# Designing an antibody against a hotdog-fold dehydratase

The target is a putative hotdog family 3-hydroxylacyl-ACP dehydratase from Thiohalophilus, or possibly one domain of it. The site lies mostly on β-strands, with a few loop residues, and mixes hydrophobic, polar and charged side chains.

Target sequence: MSLIEQNEIRQRIPHAGDMCLIETVREWSQDAITCISSTHVDAKNPLRHKNQLPMSALIEYGAQAMAIHGSLVNEQQGEPQGGYLAGLKGVRLAEGDLSGIHDKLVIFANKIYSDGKNMIYDFSVSAGETELASGRATVFGGIVTGDQP

The binder is an antibody Fv, and its starting version has no reliably modelled position on the target.

Starting sequences: VH: DVQLQESGPSLVKPSQTLSLTCSVTGDSISRNPWSWIRKFPGNRLEYMGFVHPLGFTQYNPSLKSRISITRDTSKNQYYLDLNSVTTEDTATYYCANYLGTYWGQGTLVTVSA VL: DIVLTQSPATLSVTPGNSVSLSCRASQSIEFLLHWYQQKSHESPRLLIKYGSKLESGIPSRFSGSGSGTDFTLSINSVETEDFGMYFCQQILERISTFGGGTKLEIK

In silico complex, binder last:
Amino acid sequence: MSLIEQNEIRQRIPHAGDMCLIETVREWSQDAITCISSTHVDAKNPLRHKNQLPMSALIEYGAQAMAIHGSLVNEQQGEPQGGYLAGLKGVRLAEGDLSGIHDKLVIFANKIYSDGKNMIYDFSVSAGETELASGRATVFGGIVTGDQP
Amino acid sequence: DVQLQESGPSLVKPSQTLSLTCSVTGDSISRNPWSWIRKFPGNRLEYMGFVHPLGFTQYNPSLKSRISITRDTSKNQYYLDLNSVTTEDTATYYCANYLGTYWGQGTLVTVSA
Amino acid sequence: DIVLTQSPATLSVTPGNSVSLSCRASQSIEFLLHWYQQKSHESPRLLIKYGSKLESGIPSRFSGSGSGTDFTLSINSVETEDFGMYFCQQILERISTFGGGTKLEIK
């Protein structure tokens, strides 16, 4: 599946302006997505605090990759979309912050579970083949118009 | 359809390096994590390790000083090297995607003098 | 180090009867368990994902249940093609572990 540029990414997720952290979808499948970004070097990155970008910001990069993946898969299947990150487990972050990391971020998310409404992903963010962040995320799918408890 | 096929020697002498290739068709190896798994005589399965789409690897701690998994994305292949083998490394070796939905047919490697 | 203990080691059954195979984890793995079938001279075949989700193309006579530490694979009305080895795998950890297997054989 083909390269997707930021213009399309902005249409697929609710994040606007500088909060759209993902620049490119390199490839994706029904179960996985790989994204690329250099926005961690951008002084306008909205996750910066005191001119520093913490490693924990990479969790948001992971979340956006998962959101893009959900949009792509749901569109291919003709289903309603939407979703939000409901939980995180097993998060690991490299020490330090993103200062001095100039390589592009590569973000991978792999859907390991889906029941149509709930998904679980493993995600990983690397620079220069060094893993900087990883974790397991629970994503609640979409605004479900036909669902009720 | 995704297909995986192992190739390499069927006989390796003790103390040598066991080297196997997994050839993948129907998917790019850059898209998913890819694994090596082996089955010993007596039907015990051992997960050996994987190579991640981001280029890093992770190995079973019991093997980490001896194992190397590498890949060549231009050939759509990934590889297993297991150093310093003993007869206890005699097994059928499988390549598989990380999720376990696709497996190669397996190759028996016998470690014997 | 998550250990999976499968029982029984061997199960003899007449075709048409139903069976249950057990997999017990040494600690909670939530629902993160796969079941595989492996017939002689074949590769493992994924049957059940995530404790209970039937893999595409697998007959509906197979089902999985359980969570936490206790998991069951059930086969309703065993067919002659079902004989072989059955393995569980925990996927809580990146480097997973497998159970020791159950051999399902004709009585």
């Amino acid at each position: 599946m083909s390269l997707i540029e930021q213009n399309e990414i902005r249409q697929r997720i609710p994040h606007a302006g500088d909060m759209c952290l993902i620049e490119t979808v390199r490839e994706w499948s029904q179960d996985a997505i790989t994204c690329i970004s250099s926005t961690h070097v951008d002084a306008k990155n909205p996750l910066r605090h005191k001119n520093q970008l913490p490693m924990s910001a990479l969790i948001e990069y992971g979340a956006q990759a998962m959101a893009i993946h959900g949009s792509l898969v749901n569109e291919q299947q003709g289903e309603p979309q939407g979703g939000y990150l409901a939980g995180l487990k097993g998060v690991r972050l490299a020490e330090g912050d993103l200062s001095g990391i100039h390589d592009k971020l590569v973000i991978f998310a792999n859907k390991i579970y889906s029941d149509g409404k709930n998904m679980i992903y493993d995600f990983s963010v690397s620079a220069g083949e060094t893993e900087l962040a990883s974790g397991r995320a629970t994503v609640f799918g979409g605004i479900v118009t036909g669902d009720q408890p | 359809d995704v297909q995986l096929q192992e190739s390499g020697p069927s006989l390796v002498k003790p103390s040598q390096t066991l080297s196997l290739t997994c050839s993948v068709t129907g998917d790019s190896i850059s898209r998913n994590p890819w694994s090596w798994i082996r089955k010993f005589p007596g039907n015990r399965l051992e997960y050996m390790g994987f190579v991640h789409p981001l280029g890093f690897t992770q190995y079973n701690p019991s093997l980490k000083s001896r194992i190397s998994i590498t890949r060549d994305t231009s050939k759509n292949q990934y590889y297993l090297d297991l150093n310093s083998v003993t007869t206890e490394d005699t097994a059928t070796y499988y390549c598989a995607n990380y999720l376990g939905t696709y497996w190669g047919q397996g190759t028996l490697v016998t470690v014997s003098a | 180090d998550i250990v999976l203990t499968q029982s029984p080691a061997t199960l003899s059954v007449t075709p048409g009867n139903s069976v249950s195979l057990s997999c017990r984890a040494s600690q909670s793995i939530e629902f993160l368990l796969h079941w595989y079938q492996q017939k002689s001279h074949e590769s493992p075949r994924l049957l059940i994902k995530y404790g209970s989700k039937l893999e595409s193309g697998i007959p509906s006579r197979f089902s999985g249940s359980g969570s936490g530490t206790d998991f069951t694979l059930s086969i309703n009305s065993v067919e002659t093609e079902d004989f072989g080895m059955y393995f569980c795998q925990q996927i809580l950890e990146r480097i997973s572990t497998f159970g020791g297997g159950t051999k399902l054989e004709i009585k």

Numbering is sequential along each chain. Binder residues are labelled VH or VL, and all others belong to the target. Each trial modifies the best design so far, the incumbent, and is compared with it. Structures and outcomes alike are computed, with each substitution's effect inferred from a model's assessment of the interface rather than measured.

## Trial 1: VH Leu99Asn and VL Glu30Asp

What do a polar amide in CDR-H3 and a shorter acid in CDR-L1 do?

Prediction: The pair is expected to hurt. The binder lacks a dependable pose before and after, so contacts cannot explain the loss. The starting design remains the incumbent.

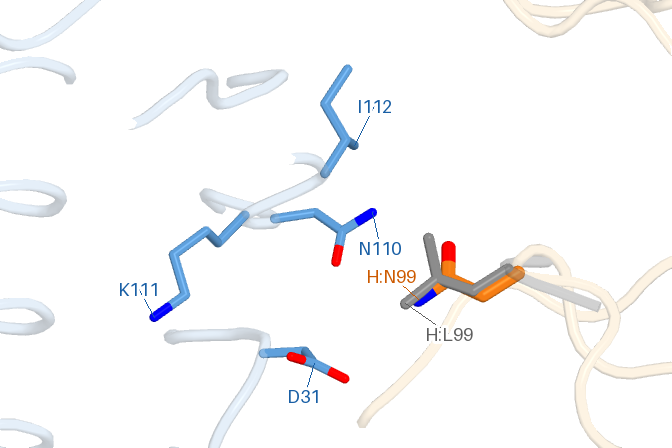
VH Leu99Asn near Asp31, Asn110, Lys111 and Ile112, with the old side chain gray, the new one orange and target residues blue. Here and below, any dashes link polar atoms that lie close in one sampled model; some don't hold up in repeat predictions, and the text doesn't count them.

## Trial 2: VL Leu92Gln

What happens when a CDR-L3 leucine becomes polar?

Prediction: The modelled interaction is about the same. VL Gln92 grazes Arg136, whereas the leucine had no reliable placement. That faint contact brings no apparent benefit, and the incumbent stays.

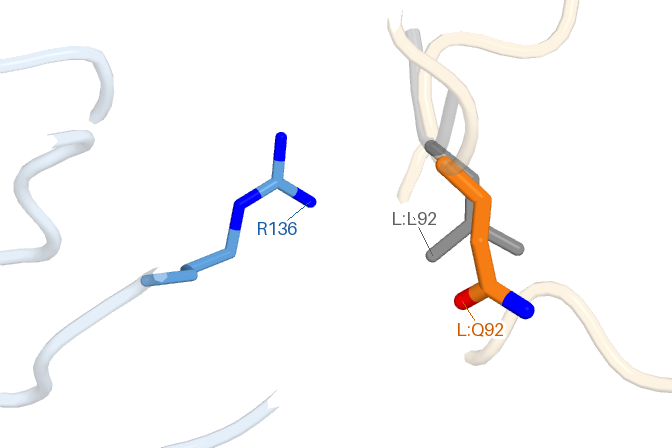
VL Leu92Gln beside Arg136.

## Trial 3: VH Arg31Trp

How does a large aromatic ring fare in CDR-H1?

Prediction: This design is less likely to bind, by the model. Tryptophan replaces a flexible positive side chain with rigid bulk, but neither version docks convincingly, so the cause is unclear. It is dropped.

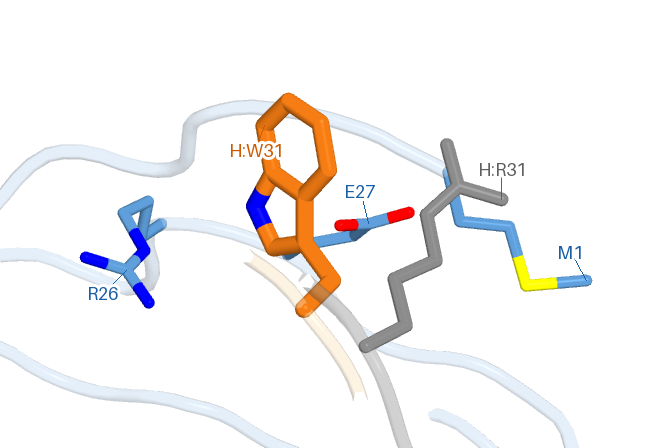
VH Arg31Trp near Met1, Arg26 and Glu27.

## Trial 4: VL Phe31Tyr and Ile91Leu

What comes of adding a hydroxyl in CDR-L1 and moving a branch point in CDR-L3?

Prediction: Together they are predicted to be harmful. The pose remains uncertain, leaving no contacts to interpret and no way to divide the blame. Neither is kept.

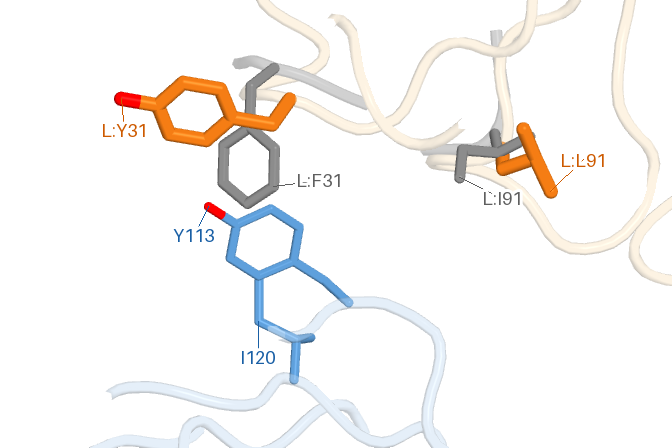
VL Phe31Tyr and Ile91Leu, with Tyr113 and Ile120.

## Trial 5: VL Glu30Asp

What does the shorter CDR-L1 acid do alone?

Prediction: The modelled interaction gets weaker. Aspartate keeps the charge with less reach, though without a settled pose no lost partner can be identified. It may account for some of trial 1's loss, and VL Glu30 stays.

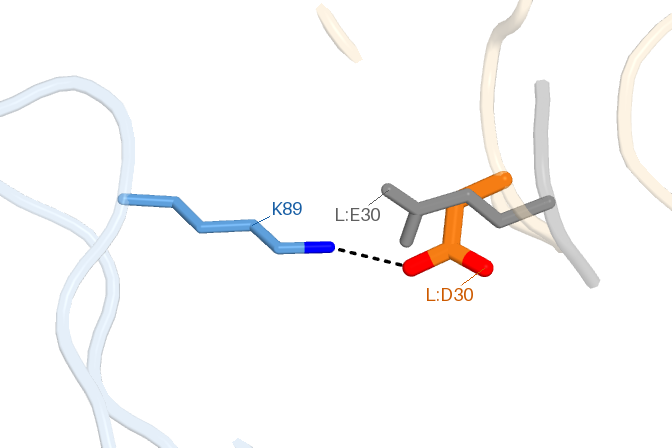
VL Glu30Asp near Lys89.

## Trial 6: VL Arg94Gln

What if a CDR-L3 arginine becomes a neutral amide?

Prediction: The variant is expected to be a stronger binder. The previously uncertain Fv now has a defined pose, with VL Gln94 resting against Asp122. Arg136 lies nearby, so removing a long, positive side chain may relieve repulsion or crowding while keeping a group able to hydrogen-bond. This becomes the incumbent.

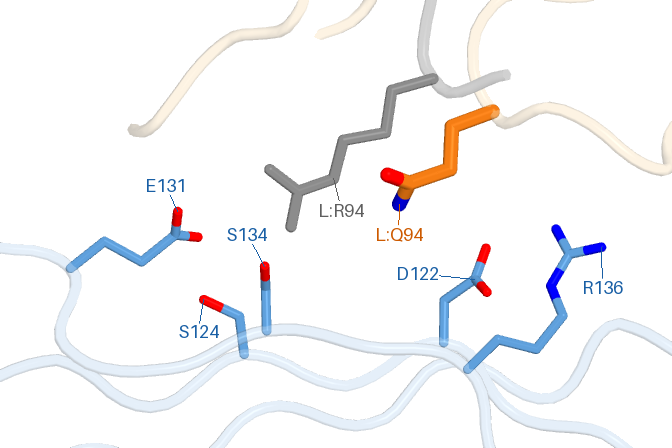
VL Arg94Gln among Asp122, Ser124, Glu131, Ser134 and Arg136.

## Trial 7: VH Leu99Tyr and VL Leu32Val

What follows from enlarging a CDR-H3 leucine and shrinking one in CDR-L1?

Prediction: The design is far less likely to bind, by the model. In the incumbent, VH Leu99 sits against Asp31 and Ile112, while VL Leu32 brushes Ile120 and Arg136. With both changed, the model can no longer place the binder reliably. Tyrosine may be too bulky or valine too short, but the trial cannot separate them. Both leucines stay.

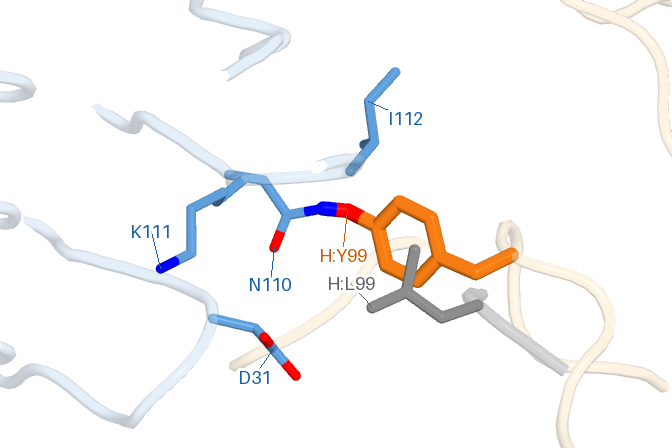
VH Leu99Tyr near Asp31, Asn110, Lys111 and Ile112.

## Trial 8: VH His52Asn

How does a small amide compare with a ring in CDR-H2?

Prediction: The substitution is predicted to be helpful. Both side chains lie against Phe108, so no new partner explains the gain. The smaller asparagine may simply fit better beside that ring. It joins the incumbent.

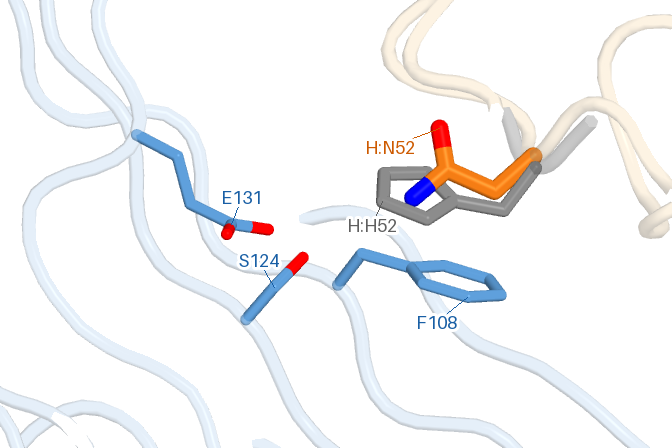
VH His52Asn with Phe108, Ser124 and Glu131.

## Trial 9: VH Pro53Trp

What happens when the neighbouring proline becomes tryptophan?

Prediction: The variant is expected to be a weaker binder. VH Trp53 retains the proline's contact with Phe108 and also reaches Ala32, but the pose shifts. VH Tyr98 and the VL Ile91 backbone gain hydrogen bonds to Arg136, and VL Leu92 meets Lys89.

Meanwhile, CDR-H1 loses its hydrogen bonds from VH Ser30 to Glu27 and VH Asn32 to Ser29, along with VH Arg31's packing against Glu27. Those losses plausibly outweigh the gains. The proline stays.

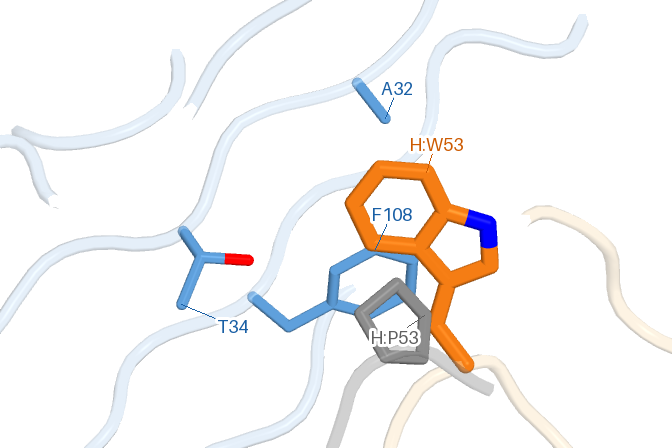
VH Pro53Trp with Ala32, Thr34 and Phe108.

## Trial 10: VH Asn52Tyr

How does an aromatic side chain fare at this position beside Phe108?

Prediction: The modelled interaction gets much weaker. Where VH Asn52 nestled against Phe108, tyrosine leaves the Fv without a trustworthy pose. Since asparagine also beats histidine, limited room is a reasonable inference. The incumbent stands.

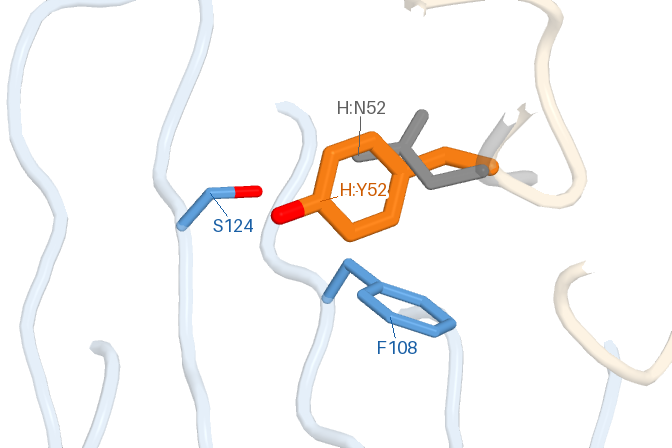
VH Asn52Tyr near Phe108 and Ser124.

## Trial 11: VH Pro33Gly

What does exchanging a CDR-H1 proline for glycine do?

Prediction: It is expected to hurt. VH Pro33 presses against Phe108 and Asn110, while glycine makes no lasting contact. VH Tyr98 gains a hydrogen bond to Asp122, but VH Asn32 loses its bond to Ser29, VH Asn52 leaves Phe108 and VH Leu99 leaves Asp31. Proline probably supplies both packing surface and loop rigidity, and it is retained.

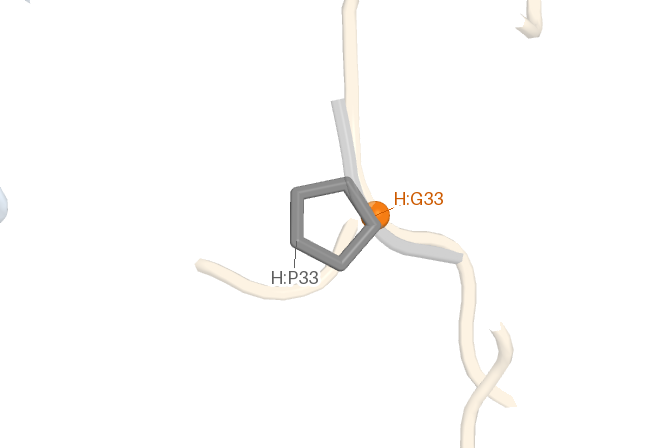
VH Pro33Gly, with the old binder laid onto the new pose and no target residue close enough to draw.

## Trial 12: VH Arg31Ile and Gln58Arg

What if CDR-H1 gives up an arginine and CDR-H2 gains one?

Prediction: The pair is more likely to bind, by the model. VH Ile31 still lies against Glu27, though the arginine's salt bridge is gone. VH Arg58 forms a salt bridge with Glu131, despite the like charge of nearby Arg92, where glutamine had no consistent partner.

Elsewhere, VH Leu54 meets Val125 and the VL Ile91 backbone hydrogen-bonds to Arg136, while VH Asn32 loses its bond to Ser29. The new charge pair may contribute, but neither substitution is isolated. Both are carried forward.

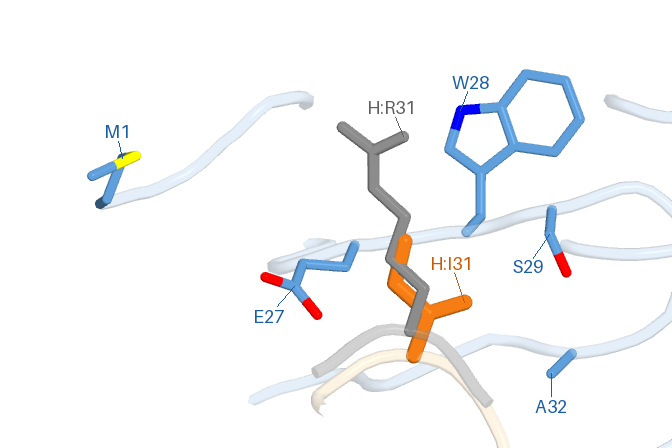
VH Arg31Ile with Met1, Glu27, Trp28, Ser29 and Ala32.

## Trial 13: VH Asn32His with VL Gly51Ala, Leu92Tyr and Ile95Val

How do changes spread over CDR-H1, CDR-L2 and CDR-L3 combine?

Prediction: The modelled interaction gets stronger. VH His32 hydrogen-bonds to Ser29, where asparagine only skimmed Ser29 and Ala32. VL Tyr92 keeps the leucine's backbone hydrogen bond to Arg136 and adds a bond to Lys89. VL positions 51 and 95 make no sustained target contact before or after.

The longer reach of the polar rings could explain the gain, though credit belongs to the group. All four enter the incumbent.

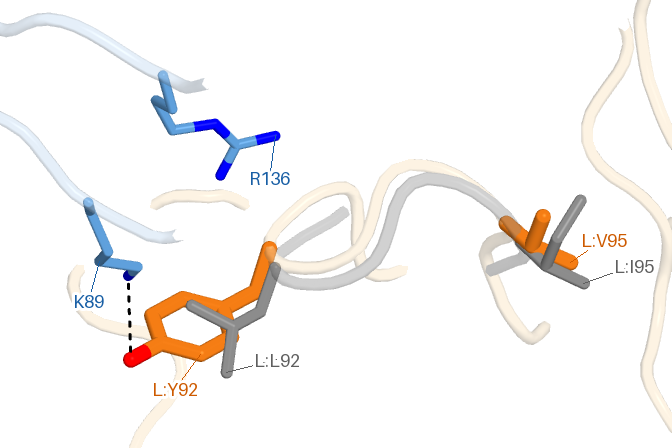
VL Leu92Tyr and Ile95Val, with Lys89 and Arg136.

## Trial 14: VL Glu30Asp

What does the shorter acid do in the current incumbent?

Prediction: Here it is predicted to be harmless, with no clear gain. Either acid only grazes Lys89, which may be why length matters little. The same substitution was unfavorable in trial 5, so its effect depends on the surrounding design. The incumbent is unchanged.

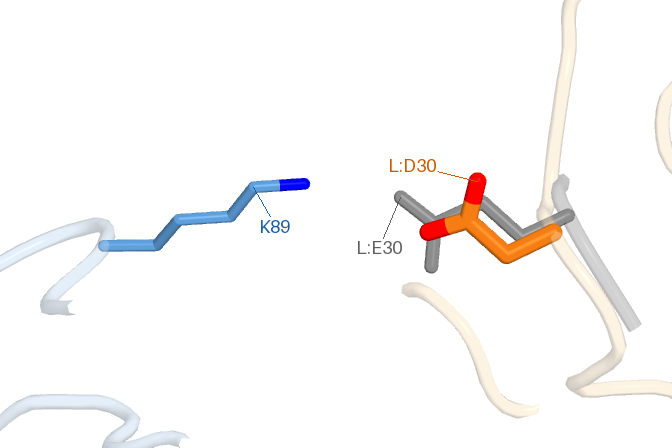
VL Glu30Asp beside Lys89.

## Trial 15: VH Ser30Asp, Asn52Ile and Tyr98Val with VL Phe31Val

What comes of adding an acid and three branched hydrophobic residues?

Prediction: The variant is expected to bind about as well as the incumbent. VH Asp30 trades serine's hydrogen bond to Glu27 for a salt bridge and backbone hydrogen bond with Arg26, but puts a negative charge near Glu27. VH Ile52 maintains contact with Phe108. VH Val98 loses tyrosine's light contacts with Asn110, Ile112 and Asp122.

VL Val31 keeps Tyr113 but loses Ile120. VL Leu32 gains Tyr113, and VH Leu54 slips away from Val125. Gains and losses may cancel, and none of these substitutions is kept.

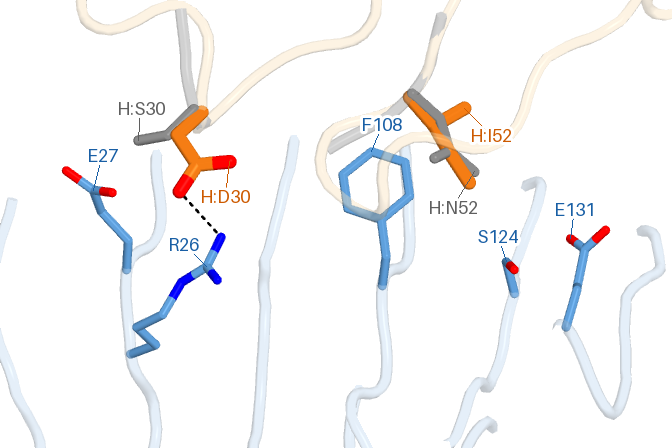
VH Ser30Asp and Asn52Ile, with Arg26, Glu27, Phe108, Ser124 and Glu131.

## The resulting design

The overall best comes from trial 13. It carries VH Arg31Ile, Asn32His, His52Asn and Gln58Arg, plus VL Gly51Ala, Leu92Tyr, Arg94Gln and Ile95Val. Its interface is confidently modelled, and it is predicted to be far more likely to bind than the start.

Final sequences: VH: DVQLQESGPSLVKPSQTLSLTCSVTGDSISIHPWSWIRKFPGNRLEYMGFVNPLGFTRYNPSLKSRISITRDTSKNQYYLDLNSVTTEDTATYYCANYLGTYWGQGTLVTVSA VL: DIVLTQSPATLSVTPGNSVSLSCRASQSIEFLLHWYQQKSHESPRLLIKYASKLESGIPSRFSGSGSGTDFTLSINSVETEDFGMYFCQQIYEQVSTFGGGTKLEIK

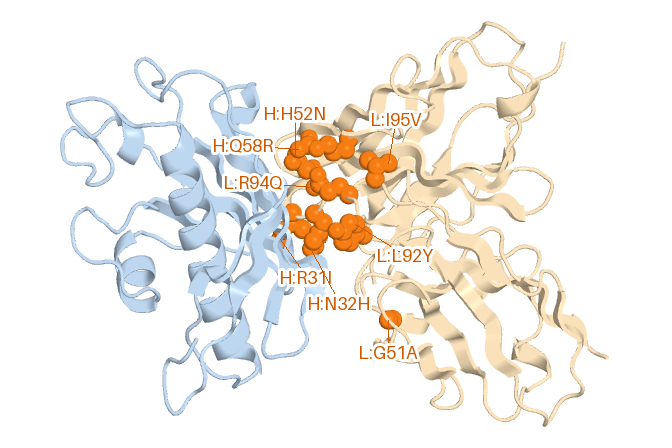
The final complex, with the target pale blue, the binder pale orange and side chains that differ from the start as orange spheres.

## What this target wants from a binder

The predictions favor compact side chains around Phe108: VH Pro33, Asn52 and Pro53. Hydrophobic residues extend that patch, with VH Leu54 against Val106, Phe108, Ser124 and Val125, and VH Phe56 against Ser126 and Glu129 through Glu131. VH Leu99 meets Asp31, while the aromatic VL Phe31 and Tyr50 cover the Ile112, Tyr113 and Ile120 region. These placements come from the final model and were not tested singly.

Around this core, the models favor polar partners. The best-supported is neutral VL Gln94, which hydrogen-bonds to Asp122. VL Tyr92 bonds to Lys89 and, through its backbone, Arg136, and VH Arg58 pairs with Glu131. In CDR-H1, VH Ser30 and His32 bond to Glu27 and Ser29, with VH Ile31 lying against Glu27 and Trp28.

The predictions argue against large aromatics at VH 52 or 53, glycine at VH 33 and arginine at VL 94. More tentatively, they disfavor tryptophan at VH 31 and replacing VH Leu99. A new contact is best judged alongside whatever it displaces elsewhere in the modelled interface.